Designing a minibinder against a NarL/FixJ family response regulator from Granulicella aggregans

The starting design is a minibinder of 72 residues, built from helices and two short strands. Its target is a DNA-binding NarL/FixJ family response regulator from Granulicella aggregans, possibly only one domain of it.

Target sequence: MAKQILIHGADPVLLETRRQILSLNGFVVETVLDGSIPADLMQTKRPDLLVVCSSLPPDSQQRDIRASNALHPKIKCLVVAPRLDTSSEMLDADAVFHAFDGPERFVIQVRHWSTREMISPKLGAVRSLVLVAYPKG
Starting design: SREEAREIAFKLFLEILKKTLSGKATKKEILKLIREFERIAKKAKLPVHYIKVKDKDGEIYKVPPLFIPPNQ

In the starting model, the binder's first helix lies against the target helix that runs from about Pro12 to Leu24. Binder Arg6 forms a salt bridge with target Asp11 and rests on Val13, Phe10 covers Val13 and Glu16, Phe13 covers Thr17 and Gln20, and Leu17 and Leu21 reach Leu24. On the first strand, His49 and Ile51 meet Pro103. The loop after the second strand brings in Phe67, the busiest residue: its backbone hydrogen-bonds to target Arg18, and its ring sits among Arg18, Ile21, Phe97, Ala99, Gly102, Pro103 and Phe106.

Structures and outcomes here are all computed: each mutant is judged by how a structure prediction model rates its interface, and nothing is measured, so real binding remains unknown. Each mutant is built on the best design so far, called the template.

The first mutant carries one edit, Lys18 to Arg, on the binder's first helix. Lys18 has no steady contact with the target. The mutant underperforms the template in silico by a wide margin, and the model no longer settles on a way of docking. Both side chains are positively charged and the old one touches nothing, so the contacts don't explain the drop. The template stands.

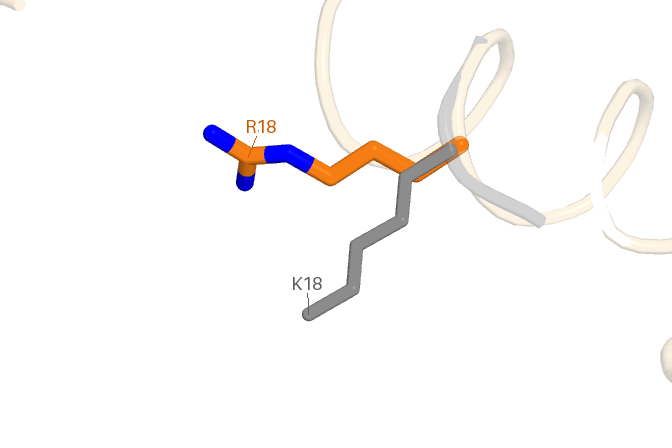
Binder Lys18 to Arg, with the old side chain in gray and the new one in orange; no target residue lies close enough to be drawn. These views use one predicted model apiece and draw its polar contacts as dashes; some don't hold up in repeat predictions, and the text doesn't count them.

The next mutant pairs Phe13 to Tyr with Tyr50 to Leu. Phe13 lies on target Thr17 and Gln20, while Tyr50, on the first strand, only grazes Pro103 and Glu104. The calculation strongly disfavors the pair, and the predicted placement becomes unreliable. Tyrosine adds a polar hydroxyl to a ring in a contact, which may be part of the cost, but the edits are not separated. The template is unchanged.

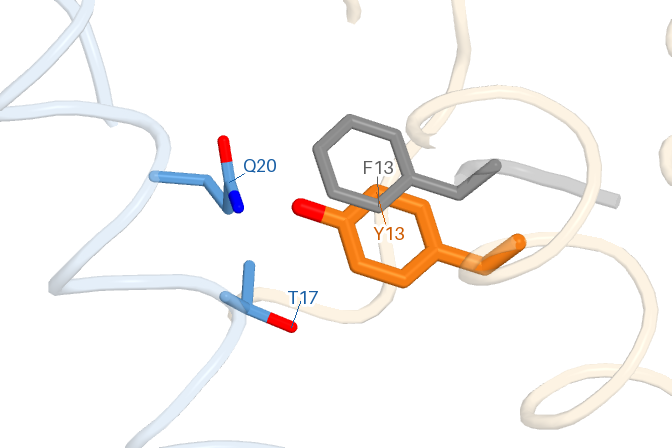
Binder Phe13 to Tyr, near target Thr17 and Gln20.

Phe13 to Tyr appears again, now with Phe67 to Met. Phe67 is the loop residue surrounded by target side chains from Arg18 to Phe106. The modelled interaction gets much weaker, without a dependable pose to read. Methionine is nonpolar but lacks the aromatic ring, a plausible loss at so crowded a spot, though either edit could be responsible. Neither is kept.

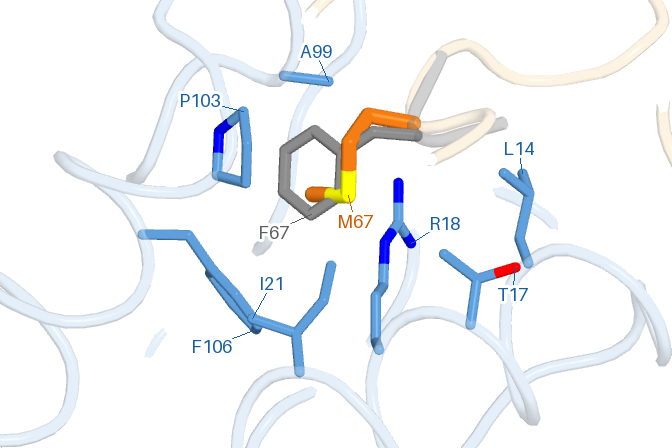
Binder Phe67 to Met, among target Leu14, Thr17, Arg18, Ile21, Ala99, Pro103 and Phe106.

Two neighboring loop residues change together next: Leu66 to Tyr and Phe67 to Tyr. Leu66 rests on target Val13, beside the large Phe67 contact. This mutant falls far behind the template, and its docking is left undecided. Here position 67 keeps an aromatic ring, so the added hydroxyl may be unwelcome in mostly nonpolar surroundings; the bulkier residue at 66 could matter as well. The template holds.

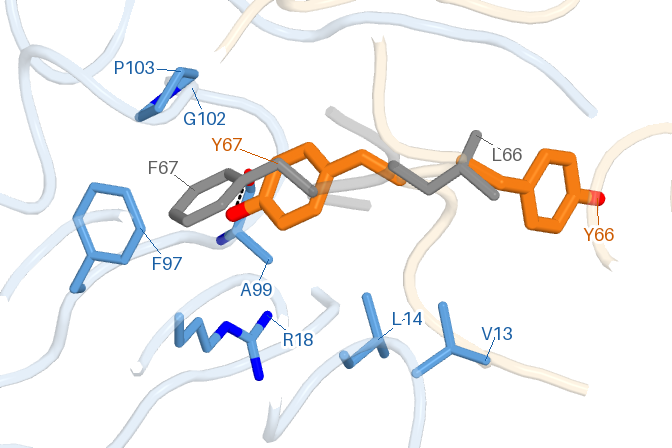
Binder Leu66 to Tyr and Phe67 to Tyr, near target Val13, Leu14, Arg18, Phe97, Ala99, Gly102 and Pro103.

The following mutant combines Arg6 to Glu with Gln72 to Glu. Arg6 makes the salt bridge to target Asp11; Gln72, at the end of the chain, makes only slight contact with Phe100. The calculation disfavors the mutant heavily, with no trustworthy arrangement of the two chains. Glutamate at position 6 would put negative charge near the negative Asp11, a likely penalty, though the second edit isn't ruled out. Both are dropped.

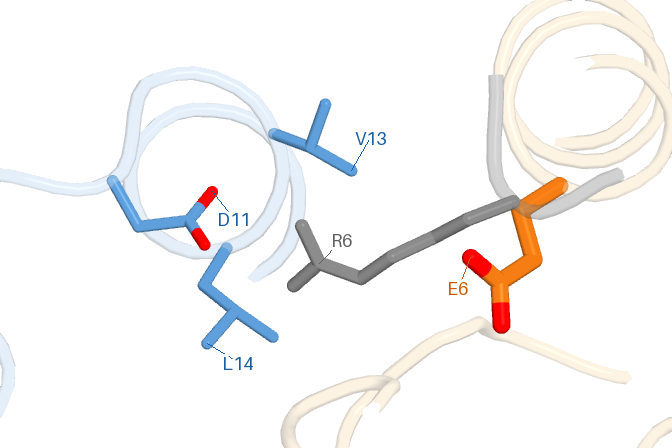
Binder Arg6 to Glu, near target Asp11, Val13 and Leu14.

Arg6 changes again, this time to Asp, together with Phe13 to Tyr. The old residues contribute the Asp11 salt bridge and the cover over Thr17 and Gln20. The modelled interaction is again much weaker, and the predicted pose can't be relied on. Aspartate reverses the charge just as glutamate does, which probably hurts, but the mutant can't divide the blame between its edits. The template stays.

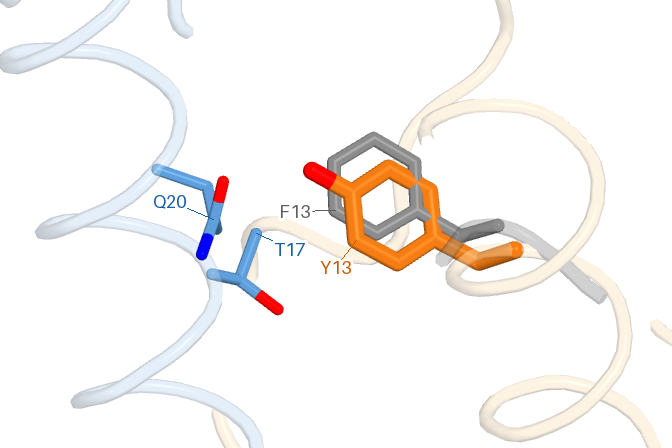
Binder Phe13 to Tyr, near target Thr17 and Gln20.

Next come Glu7 to Lys and Thr20 to Ile, both on the first helix. Glu7 brushes target Val13, and Thr20 touches nothing steadily. This mutant outperforms the template in silico, a plain improvement. Neither Lys7 nor Ile20 makes a steady target contact, so the gain has no visible source at the interface, and it can't be assigned to one edit. Both are carried forward in a new template, where Leu66 now only lightly meets target Leu14 and Thr17.

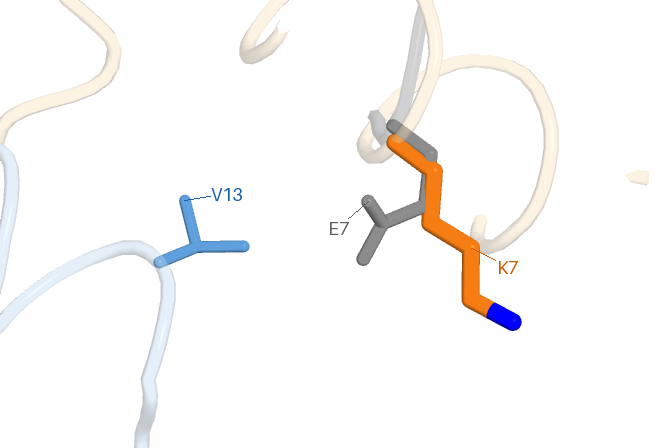
Binder Glu7 to Lys, near target Val13.

On this template, Phe10 to Tyr is joined by Leu21 to Asn. Phe10 covers target Val13 and Glu16, and Leu21 sits on Leu24. The mutant is strongly disfavored by the calculation. Tyr10 keeps both of its predecessor's contacts, while Asn21 loses Leu24. Replacing a nonpolar side chain with a polar one against a leucine is the likelier problem, though not a proven one. Neither edit is kept.

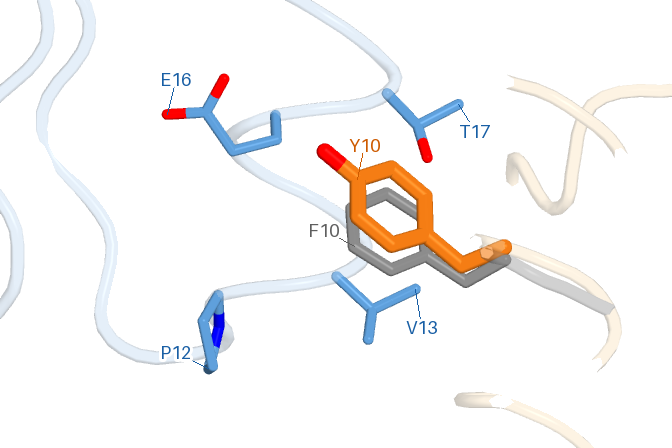
Binder Phe10 to Tyr, near target Pro12, Val13, Glu16 and Thr17.

The loop is edited again, with Leu66 to Val and Phe67 to Pro. Leu66 has its light touch on target Leu14 and Thr17, and Phe67 still holds its backbone hydrogen bond to Arg18 and its wide set of neighbors. The pair underperforms by a large margin, and the model gives no clear docked arrangement. Proline is much smaller than phenylalanine and has no aromatic ring, which may leave that site poorly filled. The template is unchanged.

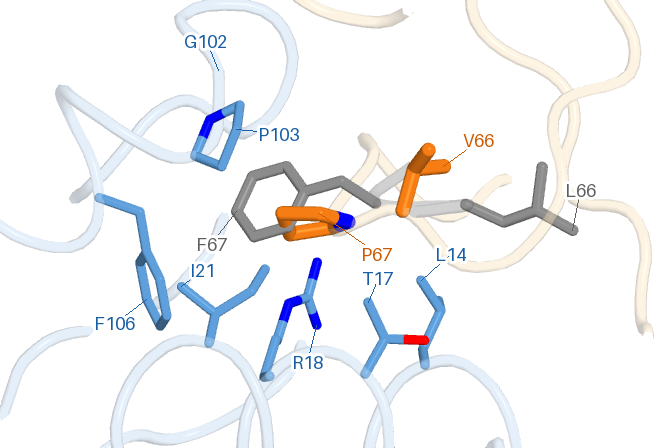
Binder Leu66 to Val and Phe67 to Pro, near target Leu14, Thr17, Arg18, Ile21, Gly102, Pro103 and Phe106.

Pro65 to Met and Phe67 to Val come next. Pro65, on the second strand, leans on target Ile21, close to the Phe67 site. Large losses follow in the computed ranking, and the binder's position becomes uncertain. Valine is nonpolar but far smaller than phenylalanine, a probable weakness at 67; the effect of Met65 can't be told apart. The template remains.

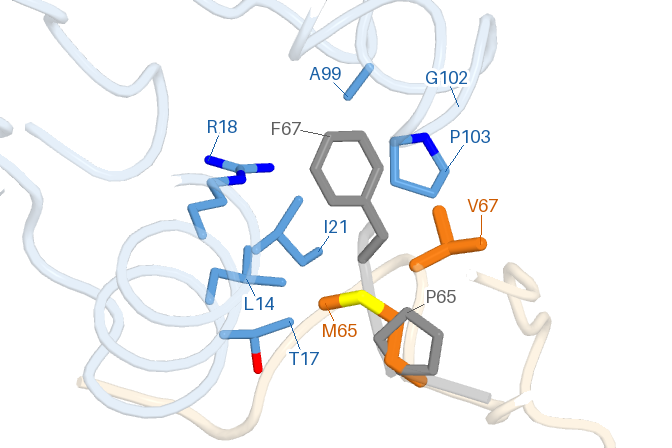
Binder Pro65 to Met and Phe67 to Val, near target Leu14, Thr17, Arg18, Ile21, Ala99, Gly102 and Pro103.

Another mutant joins Val53 to Leu, on the first strand, with Leu66 to Gln in the loop. Both old residues touch the target only lightly, Val53 at Leu24 and Leu66 at Leu14 and Thr17. Even so, the modelled interaction gets far weaker, and no firm pose emerges. Glutamine puts a polar group where a nonpolar one had been, which may contribute, but such slight contacts hardly account for the size of the drop. Both edits are left behind.

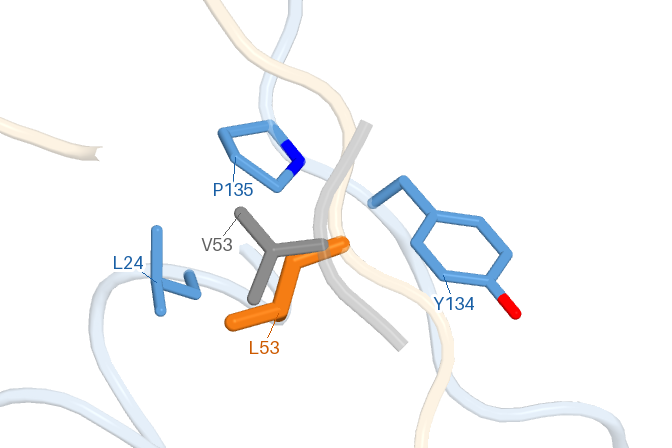
Binder Val53 to Leu, near target Leu24, Tyr134 and Pro135.

Ile51 to Ala is tried alone. In this template Ile51, on the first strand, rests on target Pro103. The calculation disfavors the edit strongly. Ala51 still reaches Pro103, and the His49 side chain gains a hydrogen bond to the backbone of target Phe100, yet neither rescues the mutant. The smaller side chain probably buries less nonpolar surface. Isoleucine stays.

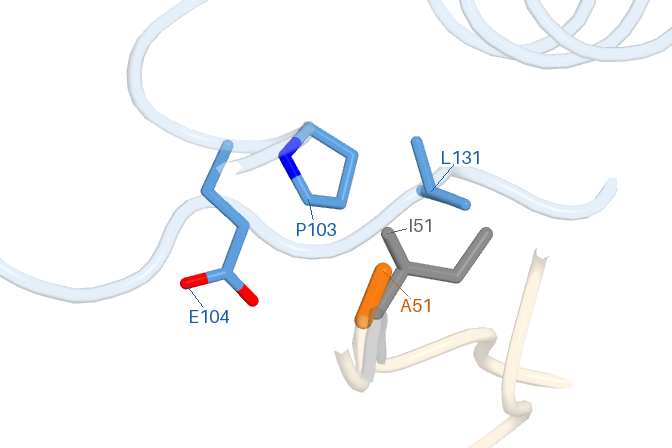
Binder Ile51 to Ala, near target Pro103, Glu104 and Leu131.

Then Phe13 to Arg is paired with Ile68 to Val. Phe13 covers target Thr17 and Gln20, and Ile68, in the loop, sits on Ala99 and Phe100. The mutant ranks far below the template, its docking unresolved. Arginine swaps a nonpolar ring for a charged chain, a likely burden, while valine is a milder change; the pairing leaves this unproven. The template holds.

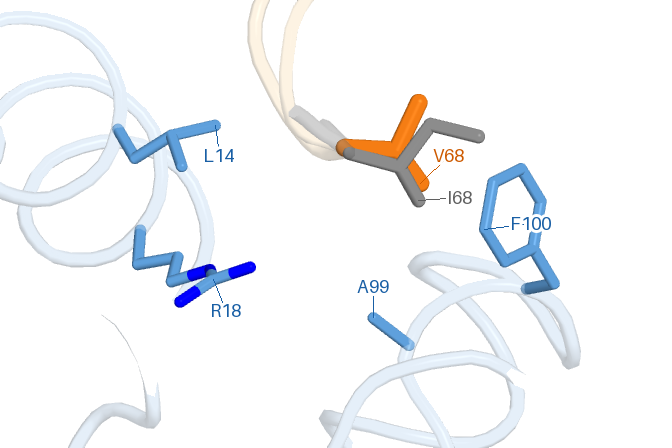
Binder Ile68 to Val, near target Leu14, Arg18, Ala99 and Phe100.

The next pair is Phe10 to Leu and Ile68 to Thr. Phe10 covers target Val13 and Glu16; Ile68 lies on Ala99 and Phe100. Here the calculation favors the mutant by a plain step. Leu10 and Thr68 keep all of those contacts, and the backbone of Leu66 gains a hydrogen bond to target Thr17. That bond may help, but the share of each edit is unknown. Both join the template.

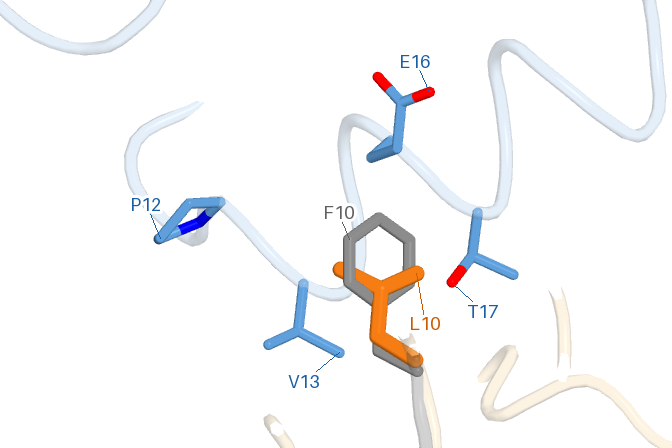
Binder Phe10 to Leu, near target Pro12, Val13, Glu16 and Thr17.

Pro65 to Val follows as a single edit, replacing the residue that leans on target Ile21. It outperforms the template in silico, again plainly. Val65 rests on Thr17 instead of Ile21, and the new Leu66 hydrogen bond disappears. One contact is traded and another lost, so the contacts don't explain the gain, but the edit earns it alone. Val65 is carried forward.

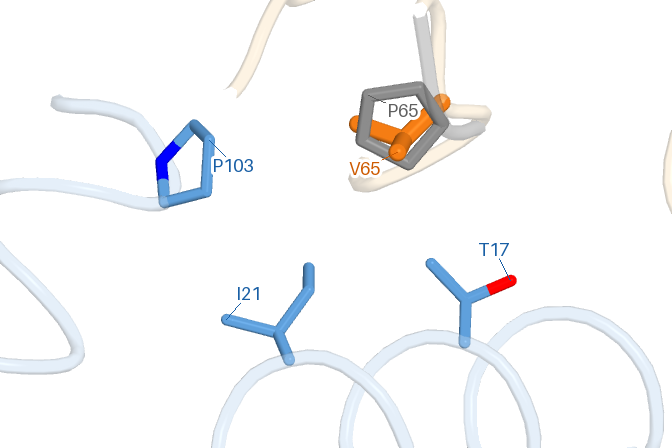
Binder Pro65 to Val, near target Thr17, Ile21 and Pro103.

Phe13 to His and Phe67 to Met are then combined. The old residues are the ring over target Thr17 and Gln20 and the heavily surrounded loop residue. The pair is strongly disfavored, this time with a readable pose. His13 keeps Thr17 but loses Gln20. Met67 keeps its backbone hydrogen bond to Arg18 but no longer packs against Arg18, Ile21 or Ala99. Several helix contacts shift too. The loss of the larger aromatic side chain at 67 is a reasonable suspect, not an isolated one. The template stays.

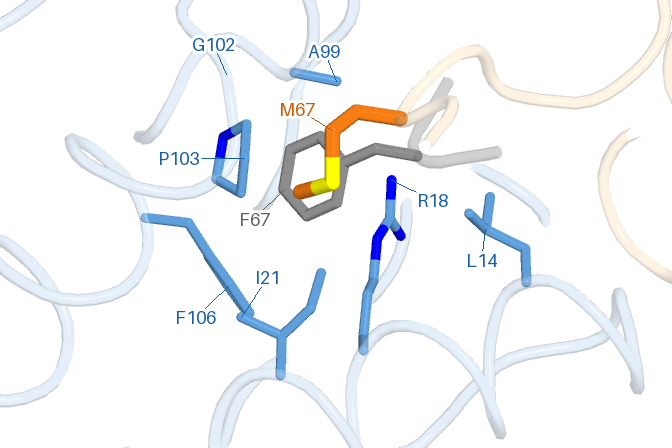
Binder Phe67 to Met, near target Leu14, Arg18, Ile21, Ala99, Gly102, Pro103 and Phe106.

Leu10 to Asn tests position 10 alone, where leucine covers target Val13 and Glu16. The modelled interaction gets plainly weaker. Asn10 keeps Val13 but loses Glu16; Arg6 loses its salt bridge and Val13, and Phe13 loses Gln20. His49 gains a side-chain hydrogen bond to the Phe100 backbone and a contact with Gly102, without making up the difference. A polar side chain seems a poor match for Val13. Leucine is retained.

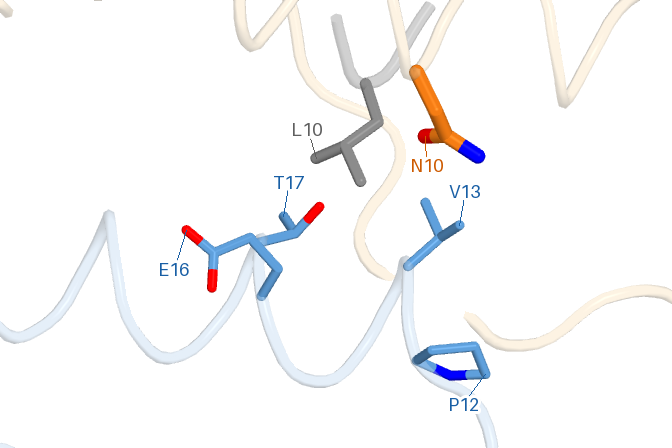
Binder Leu10 to Asn, near target Pro12, Val13, Glu16 and Thr17.

Leu10 to Val asks about the same position with another nonpolar side chain. The calculation scarcely distinguishes this mutant from the template. Val10 holds Val13 and Glu16, and the Leu66 backbone hydrogen bond to Thr17 returns. Similar polarity and the same contacts probably explain the tie. The template keeps Leu10.

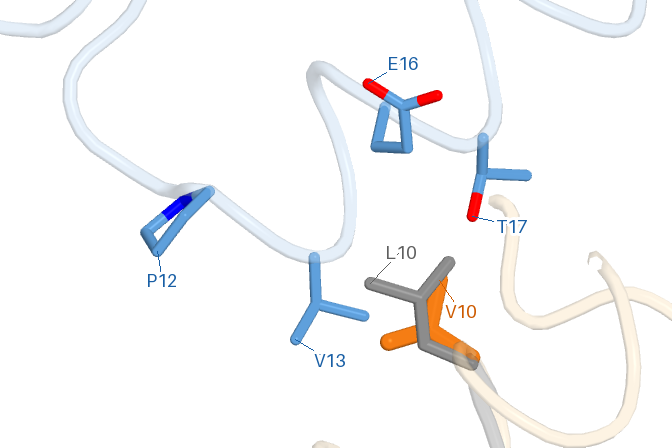
Binder Leu10 to Val, near target Pro12, Val13, Glu16 and Thr17.

Leu17 to Phe and Ile51 to Leu are introduced together. Leu17 sits on target Gln20 and Leu24, and Ile51 on Ile21 and Pro103. The mutant falls far short of the template. Both new residues keep those contacts, but Val65 loses Thr17 and Leu66 loses Val13, while His49 again gains its bond to the Phe100 backbone. The larger Phe17 may disturb the fit, though the edits aren't separated. Neither is kept.

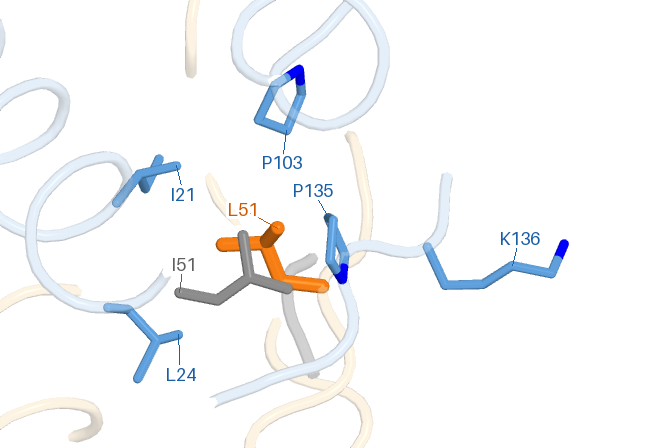
Binder Ile51 to Leu, near target Ile21, Leu24, Pro103, Pro135 and Lys136.

The best design is therefore the template with Lys7, Leu10, Ile20, Val65 and Thr68, which the calculation favors over the starting design by a large margin.

Final design: SREEARKIALKLFLEILKKILSGKATKKEILKLIREFERIAKKAKLPVHYIKVKDKDGEIYKVPVLFTPPNQ

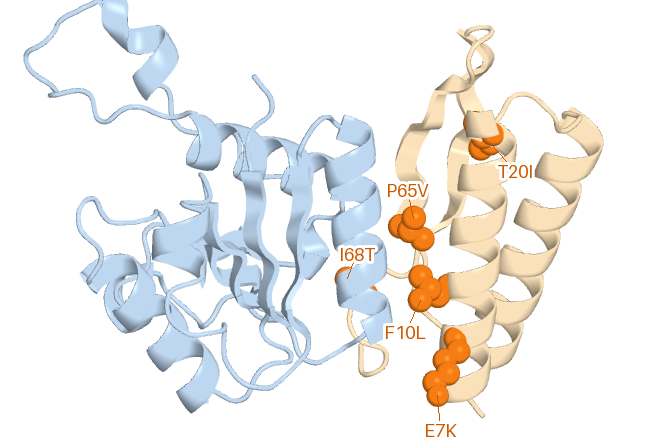
The whole final complex, with the target in pale blue, the binder in pale orange, and the side chains that differ from the start as orange spheres.

The predictions favor a binder that lays a mostly nonpolar helix along target residues Val13 to Leu24. Position 10 wants a nonpolar side chain: leucine and valine do equally well, and asparagine alone does worse. Phenylalanine looks best kept at 13, since tyrosine, arginine and histidine all accompany large losses, though never alone. Leucines at 17 and 21 suit Gln20 and Leu24, on thinner evidence. At 6, a positive charge facing Asp11 is favored, and acidic residues are best avoided.

Phe67 anchors the loop. Methionine, tyrosine, proline and valine all coincide with large predicted losses there, always beside a second edit, so the case is consistent but not isolated. Isoleucine at 51 has firmer support, because alanine fails alone. Valine at 65 is favored on its own, and threonine at 68 is accepted alongside Leu10. Extra hydrogen bonds from His49 don't offset losses elsewhere. Lys18 is a caution: even an edit with no steady target contact can cost a great deal in the prediction, for reasons the contacts don't show.